# Reading a nanobody interface, one swap at a time

The starting design is a nanobody whose three binding loops, CDR1, CDR2 and CDR3, all rest on its target, the large polyvalent protein associated domain-containing protein of Enterocloster clostridioformis. Nothing here comes from an experiment: every structure and every effect on binding is a model's prediction.

Target sequence: MNDLTLVLPVAIGGRIWDIDFPEMSALVMGYRIGRMMGEDDADYEESYEDGELYIQYTIGGVESSSPVSSIGESLFLTKDELIQAVLQN

Starting nanobody: QVQLVESGGGLVQPGGSLRLSCAASGFTISKTVFYWVRQAPGKGPEWLSHMGIRRGITKYTDSVKGRFTISRDNAKNTLYLQMNSLKPDDTAVYYCVAFNVVLGDKYYWGQGTQVTVSS

In silico complex, binder last:
């Protein structure tokens, strides 16, 4: 029986930067993985993929969730990387 | 020099509509986070809406939800606030507010435009 291994890119309690809320870093609260169990297909968001790892974070008390694949696109590990992404945008 | 100039305010009857514009110069709005903020006499500022760089409109306050819509036109370097079903309580000075990490860690404010809703 093989174990599943997940690599968490940011420690819970660590900080991450969201390009849409650049005034402050976000606090990483946890991670979510699993199948999406929508109540209605019409309400199902395209951004959720079955089995994809989601990072959950808060910015000034506002909760947000993004796939880990967003790191490098809309989420950044450092402020310098955020600034470079804005310069390139 | 960074500048934000609001326009489109005026006097309107209850139930009417207005479209506010915010013309930006000295920077590109596609790289900038925006807010609309209003301040009514005797009240503190109310942050009405947020528009992110990756088109993440995240929130409207409850008082304007369903009636106001923030949008942008990158070709015209202009941000908009469409205001429908206006009420006397919407009477305020409306400000366009920008934040861009490349320009520094501070907010840039326009001069404001007056909206008056009365019979």
């Amino acid at each position: 029986m093989n174990d599943l291994t997940l690599v968490l890119p940011v420690a819970i309690g660590g900080r991450i930067w969201d390009i849409d809320f650049p005034e402050m870093s976000a606090l990483v609260m946890g991670y979510r993985i699993g199948r999406m169990m929508g109540e209605d297909d019409a309400d199902y968001e395209e951004s959720y993929e079955d089995g994809e790892l989601y990072i959950q974070y808060t910015i000034g008390g506002v909760e947000s969730s993004s796939p880990v694949s967003s790191i490098g696109e809309s989420l950044f590990l450092t402020k310098d990387e955020l600034i470079q992404a804005v310069l390139q945008n | 020099q960074v500048q934000l100039v609001e326009s489109g305010g005026g006097l309107v009857q209850p139930g009417g509509s207005l479209r506010l514009s915010c013309a930006a110069s000295g920077f590109t709005i596609s790289k900038t986070v925006f807010y609309w903020v209003r301040q009514a006499p005797g009240k503190g500022p109310e942050w009405l809406s947020h528009m992110g760089i990756r088109r993440g409109i995240t929130k409207y306050t409850d008082s304007v939800k369903g009636r106001f819509t923030i949008s942008r036109d990158n070709a015209k370097n202009t941000l908009y606030l469409q205001m429908n079903s206006l009420k006397p309580d919407d009477t305020a000075v409306y400000y366009c507010v920008a934040f861009n990490v490349v320009l520094g860690d501070k907010y840039y404010w326009g001069q404001g435009t007056q909206v008056t809703v009365s019979s």

Residues are numbered sequentially along each chain, without an antibody numbering scheme. The nanobody's CDR2 lies along a target loop running from I19 to E23. Its CDR1 reaches from that loop to the target's C-terminal N89, while CDR3 covers the target's P22 and E23 and the helix bearing K79, I83, V86 and L87.

All swaps are in the nanobody. Each variant is compared with the parent sequence, meaning the best design so far.

## Around the target's P22 and E23

We begin with Y to L at position 107, in CDR3, where tyrosine both packs against the target's E23 and hydrogen-bonds to it. Predicted affinity is much lower. Leucine makes no lasting contact, and the nanobody's V101 loses the target's P22. A short hydrocarbon probably cannot stand in for a ring tipped with a hydroxyl.

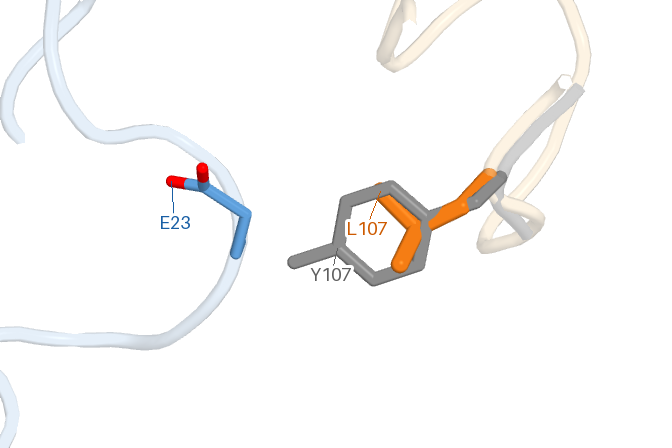
Y to L at position 107 beside target E23, with the old side chain gray, the new one orange and target residues blue. Here and below, any dashes link polar atoms that lie close in one sampled model; the text counts only contacts that most of the models share.

The next variant pairs G to Y at position 52, which grazes the target's D20, with Y to N at position 107, the partner of target E23. By the model, it is far less likely to bind. No reliable placement emerges, and either added bulk in CDR2 or the missing CDR3 ring could be responsible.

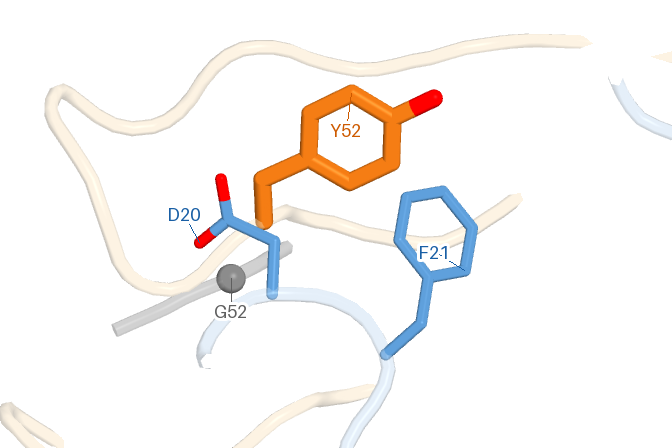
G to Y at position 52, near target D20 and F21.

Consider V to W at position 101, where valine nestles among the target's P22, I83 and V86. Predicted affinity falls sharply. Tryptophan keeps P22 but trades the other two for K79 and L82, and the nanobody's R55 gains a hydrogen bond to target S74. The large ring seems a poor fit for the hollow valine occupies.

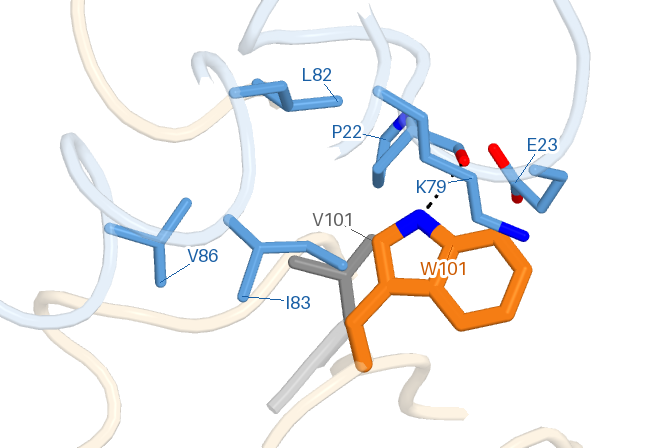
V to W at position 101, among target P22, K79, L82, I83 and V86.

In CDR1, V to L at position 33 lengthens a side chain lying against the target's D20 and P22. This variant is much less likely to bind, by the model, which finds no convincing pose. Since both residues are hydrophobic, size or branching is the likelier problem.

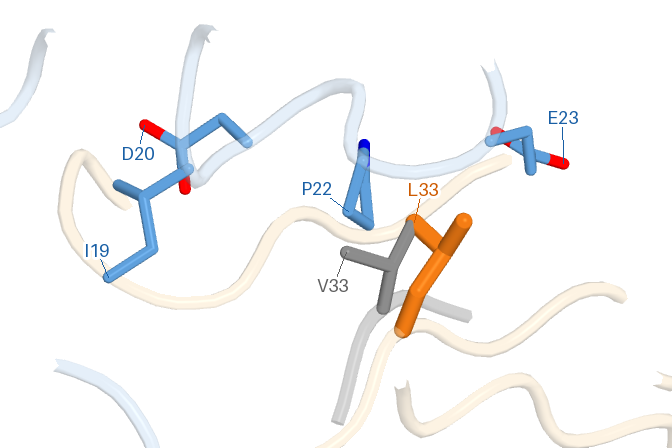
V to L at position 33, near target D20 and P22.

Y to S at position 107 again replaces the tyrosine that packs on and bonds to target E23. Predicted affinity is lower, though the drop is milder than with leucine. Serine has no stable target contact, presumably because its hydroxyl cannot reach. The starting design is still the parent sequence.

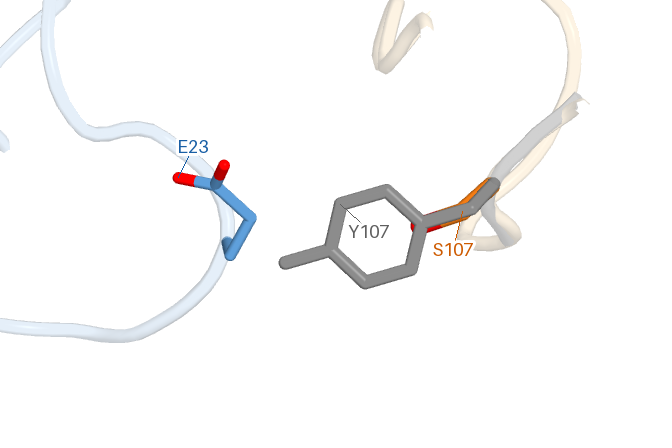
Y to S at position 107, with target E23.

## CDR2 and CDR3 on the loop and helix

One variant combines R to G at position 54 with Y to L at position 107. The arginine touches target I19 and hydrogen-bonds to D20 and the E73 backbone; the tyrosine holds target E23. Predicted affinity is far lower, with no dependable pose. The leucine is costly alone, so we learn little about the glycine.

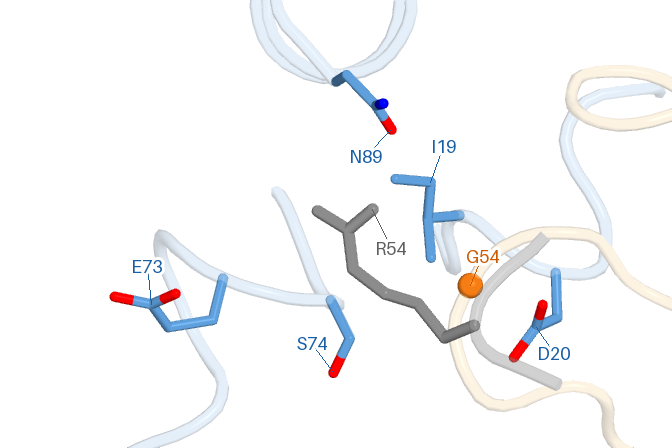
R to G at position 54, amid target I19, D20, E73, S74 and N89.

Now take N to D at position 100, which only brushes target V86, and L to E at position 103, which has no regular partner. Predicted affinity is essentially unchanged, and the parent sequence stays. Neither acid engages the target. The nanobody's V33 loses target D20 and its V101 loses I83 and V86, so contacts can shift without much changing the outcome.

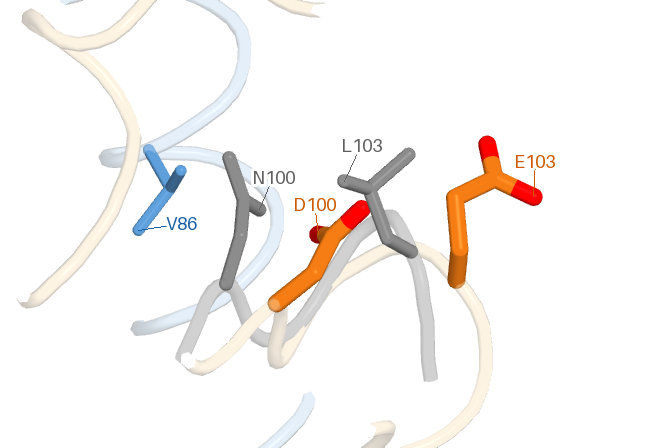
N to D at position 100 and L to E at position 103, with target V86.

I to K at position 57 alters a residue with no steady target contact, and the accompanying F to H at position 99 alters a ring resting on target P22 and E23. The model makes this variant much less likely to bind and cannot place it with confidence. A more polar ring may suit proline poorly, but the lysine could also be at fault.

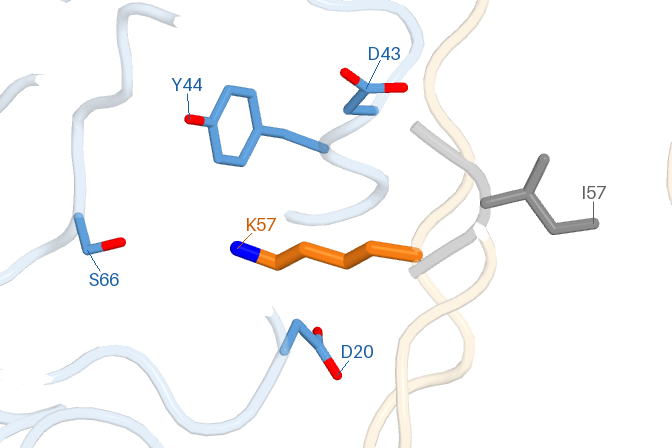
I to K at position 57, with target D20, D43, Y44 and S66.

## From the target's C-terminus to D20

In CDR1, K to T at position 31 replaces a lysine that lies against target N89 and hydrogen-bonds to the L87 backbone. Predicted affinity is higher, and this becomes the parent sequence. Threonine keeps only N89, but the nanobody's H50 now packs on target D20 and its R55 bonds to S74. The benefit may come from CDR2 settling differently.

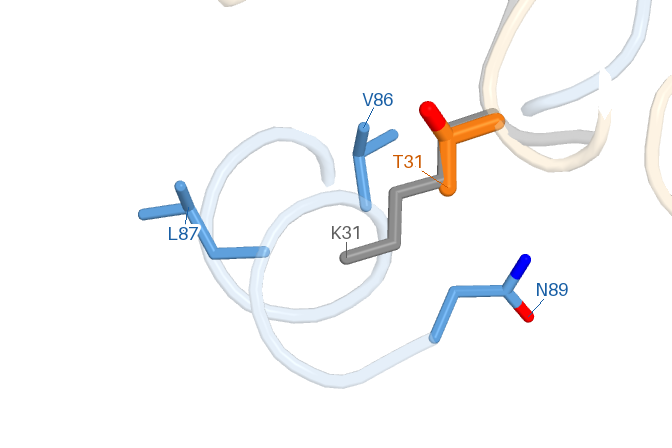
K to T at position 31, beside target V86, L87 and N89.

H to L at position 50 comes with R to S at position 54. Histidine packs on target D20 and F21 and bonds to the D20 backbone, while arginine spans target I19, D20, E73, S74 and N89. Predicted affinity drops steeply. Leucine keeps only F21 and serine only D20, and the nanobody's S30 and R55 lose hydrogen bonds too. The pair probably dismantles a network linking separate target segments.

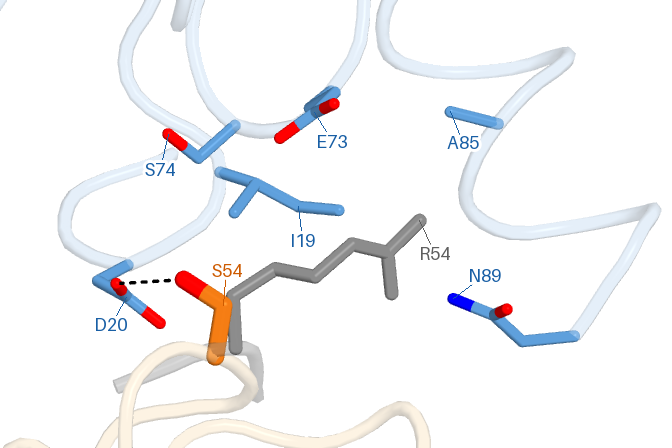
R to S at position 54, among target I19, D20, E73, S74 and N89.

F to A at position 99 removes the ring over target P22 and E23, while N to S at position 100 changes a residue just skimming V86. The variant is far less likely to bind, by the model, and has no trustworthy pose. Lost ring packing is a plausible cause, though it is not tested alone.

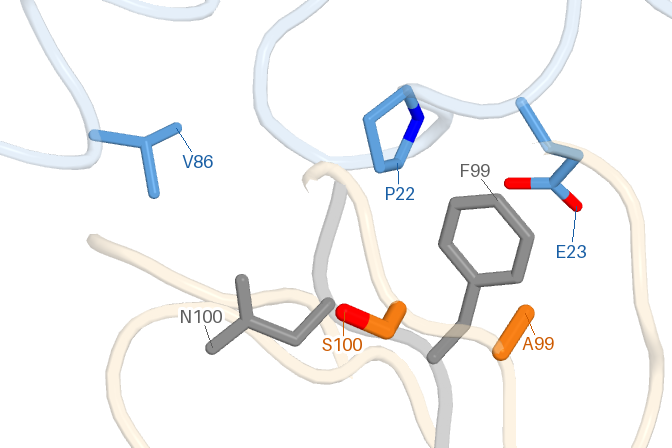
F to A at position 99 and N to S at position 100, with target P22, E23 and V86.

Within CDR1, S to R at position 30 joins V to A at position 33. Serine's backbone bonds to target N89, and valine touches D20 and P22. Predicted affinity is much lower. Arginine bonds to the N89 backbone, but alanine keeps only P22, and the nanobody's H50 and R55 lose packing on D20 as its I57 moves in. Alanine may leave a gap, although the swaps cannot be separated.

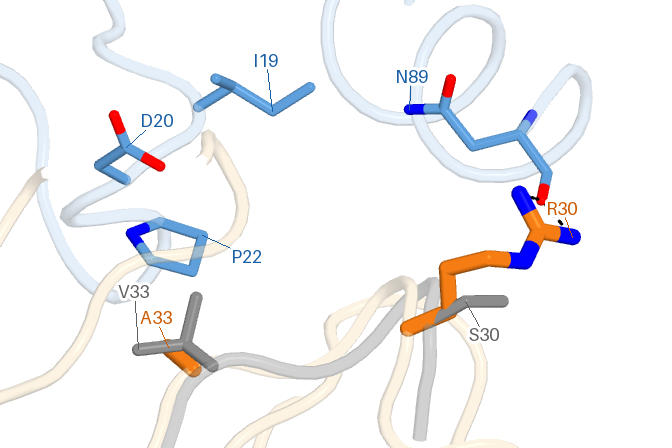
V to A at position 33 and S to R at position 30, near target D20, P22 and N89.

Next come H to V at position 50, the contact for target D20 and F21, and R to Q at position 54, which reaches from target I19 to E73 and N89. By the model, binding is much less likely, and no clear pose forms. Valine offers no side-chain hydrogen bond, and glutamine lacks arginine's length and charge; either could matter.

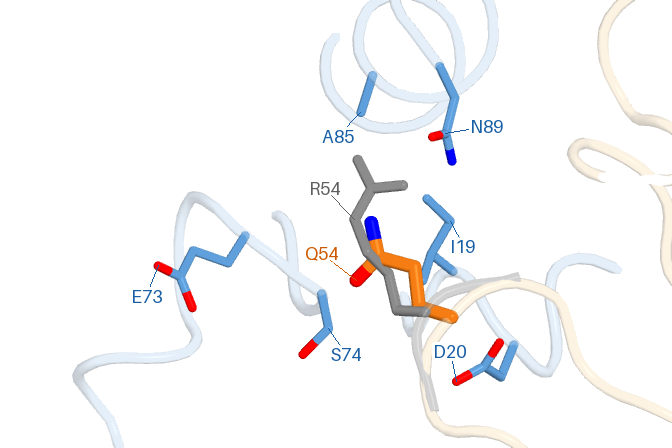
R to Q at position 54, with target I19, D20, E73, S74 and N89.

R to F at position 55 replaces an arginine that forms salt bridges with target D18 and D20, packs on D20 and bonds to its backbone-facing edge of the loop through a main-chain hydrogen bond, and also bonds to S74. Predicted affinity is far lower. Phenylalanine touches only S74, while the nanobody's S30 loses target N89 and its H50 loses packing on D20. In this parent sequence, the ring apparently gains too little to repay the lost charge pairing.

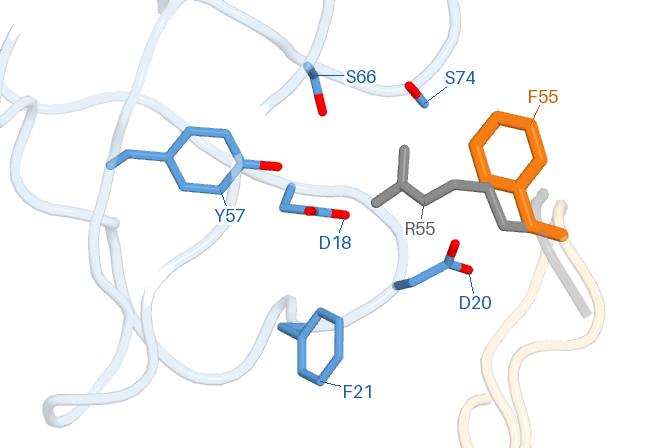
R to F at position 55, near target D18, D20 and S74.

T to K at position 31 restores lysine where threonine touches target N89, alongside F to L at position 34, which has no persistent target contact. Predicted affinity rises, giving a new parent sequence. Lysine packs on target V86 and regains the L87 backbone, while leucine stays off the target. This design differs from the start only by L34, so that swap appears helpful, perhaps by adjusting the nanobody's core beneath CDR1.

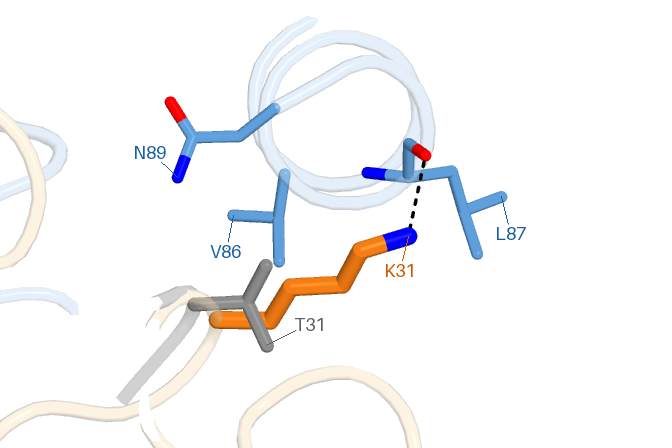
T to K at position 31, beside target V86, L87 and N89.

## The K79 side and the D20 side

In CDR3, F to H at position 99 changes the ring on target P22 and E23, and D to W at position 105 changes the salt-bridge partner of target K79. The variant is much less likely to bind, by the model. Histidine keeps both contacts and tryptophan spreads over target P22, K79, L82 and I83, but the salt bridge goes, and the nanobody's V33, V101 and Y107 each lose packing. The bulky ring may displace its neighbours, though histidine could share the blame.

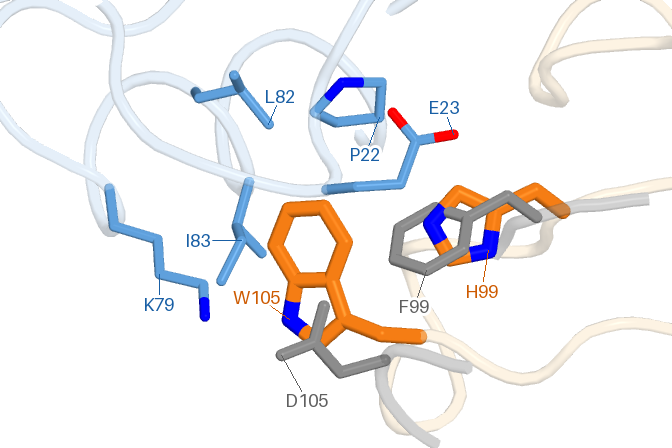
D to W at position 105 and F to H at position 99, with target P22, E23, K79, L82 and I83.

R to F at position 55 returns, now with L to E at position 103. The arginine pairs with target D18 and D20 and bonds to S74; the leucine has no fixed partner. Predicted affinity is higher, and both swaps enter the parent sequence. Phenylalanine now lies against target I19, D20, E73 and S74 and keeps the backbone bond to D20, while glutamate stays free. The nanobody's V33 and H50 shift toward target E23, and its I53 toward V86.

The ring's fuller seating may explain the contrast with its earlier showing. However, nanobody positions 31, 34 and 103 all differ between the two variants, so no single swap earns the credit.

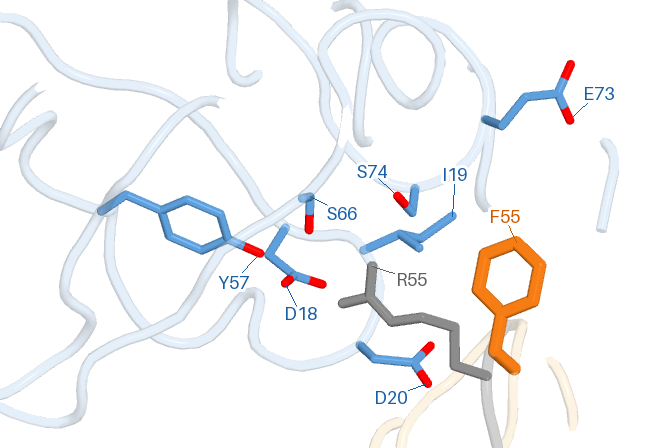
R to F at position 55, among target D18, I19, D20, E73 and S74.

G to N at position 52 adds a polar side chain where glycine only skims target D20. Predicted affinity is much lower, and the model settles on no pose. There may be no room here, or CDR2 may need glycine's backbone freedom.

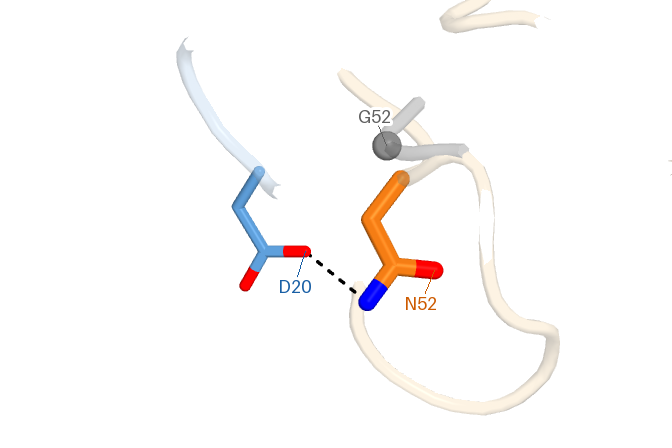
G to N at position 52, beside target D20.

G to T at position 52 places a branched side chain at the same glancing contact with target D20. This variant is far less likely to bind, by the model. Threonine packs on and bonds to D20, but the nanobody's H50 loses target F21 and E23, and its V33 loses E23. The new contact probably pushes established ones apart.

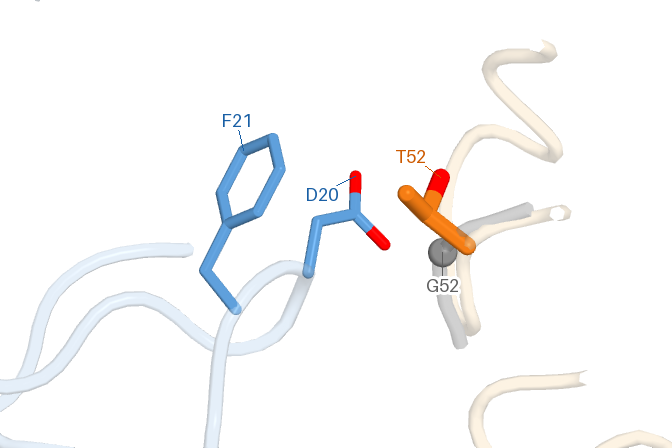
G to T at position 52, with target D20 and F21.

## The interface as a whole

The best design carries F to L at position 34, R to F at position 55 and L to E at position 103. Its predicted affinity is far higher than that of the start, and its interface is modelled with confidence.

Final nanobody: QVQLVESGGGLVQPGGSLRLSCAASGFTISKTVLYWVRQAPGKGPEWLSHMGIRFGITKYTDSVKGRFTISRDNAKNTLYLQMNSLKPDDTAVYYCVAFNVVEGDKYYWGQGTQVTVSS

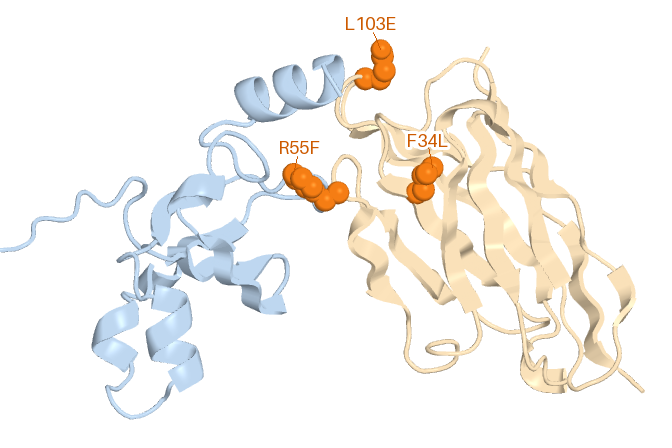
The final complex, with the target pale blue, the nanobody pale orange and side chains that differ from the start as orange spheres.

The predictions favor a CDR2 that wraps the target's D20 with backbone hydrogen bonds from positions 53 through 57, and keeps glycine at 52. Long, polar R54 ties target I19, E73, A85 and N89 together. Phenylalanine suits position 55 in the final context, though not in every background.

Around the target's P22, they favor modest valines at nanobody positions 33 and 101 and an aromatic ring at 99. Target E23 takes hydrogen bonds from the nanobody's Y35 and H50. Tyrosine also outperforms its replacements at 107, although it is not among the final contacts. Along the target helix, the nanobody's V102 covers V86 and L87, K31 caps the L87 backbone, and D105 pairs with K79. The support for positions 50, 54, 99 and 105 comes from paired swaps, and positions 35 and 102 are never varied.

The predictions argue against any tested side chain at 52, extra bulk at 33 or 101, and stripping the polar groups from 50 and 54 together. Above all, they disfavor gaining a local contact at the expense of the neighbouring fit.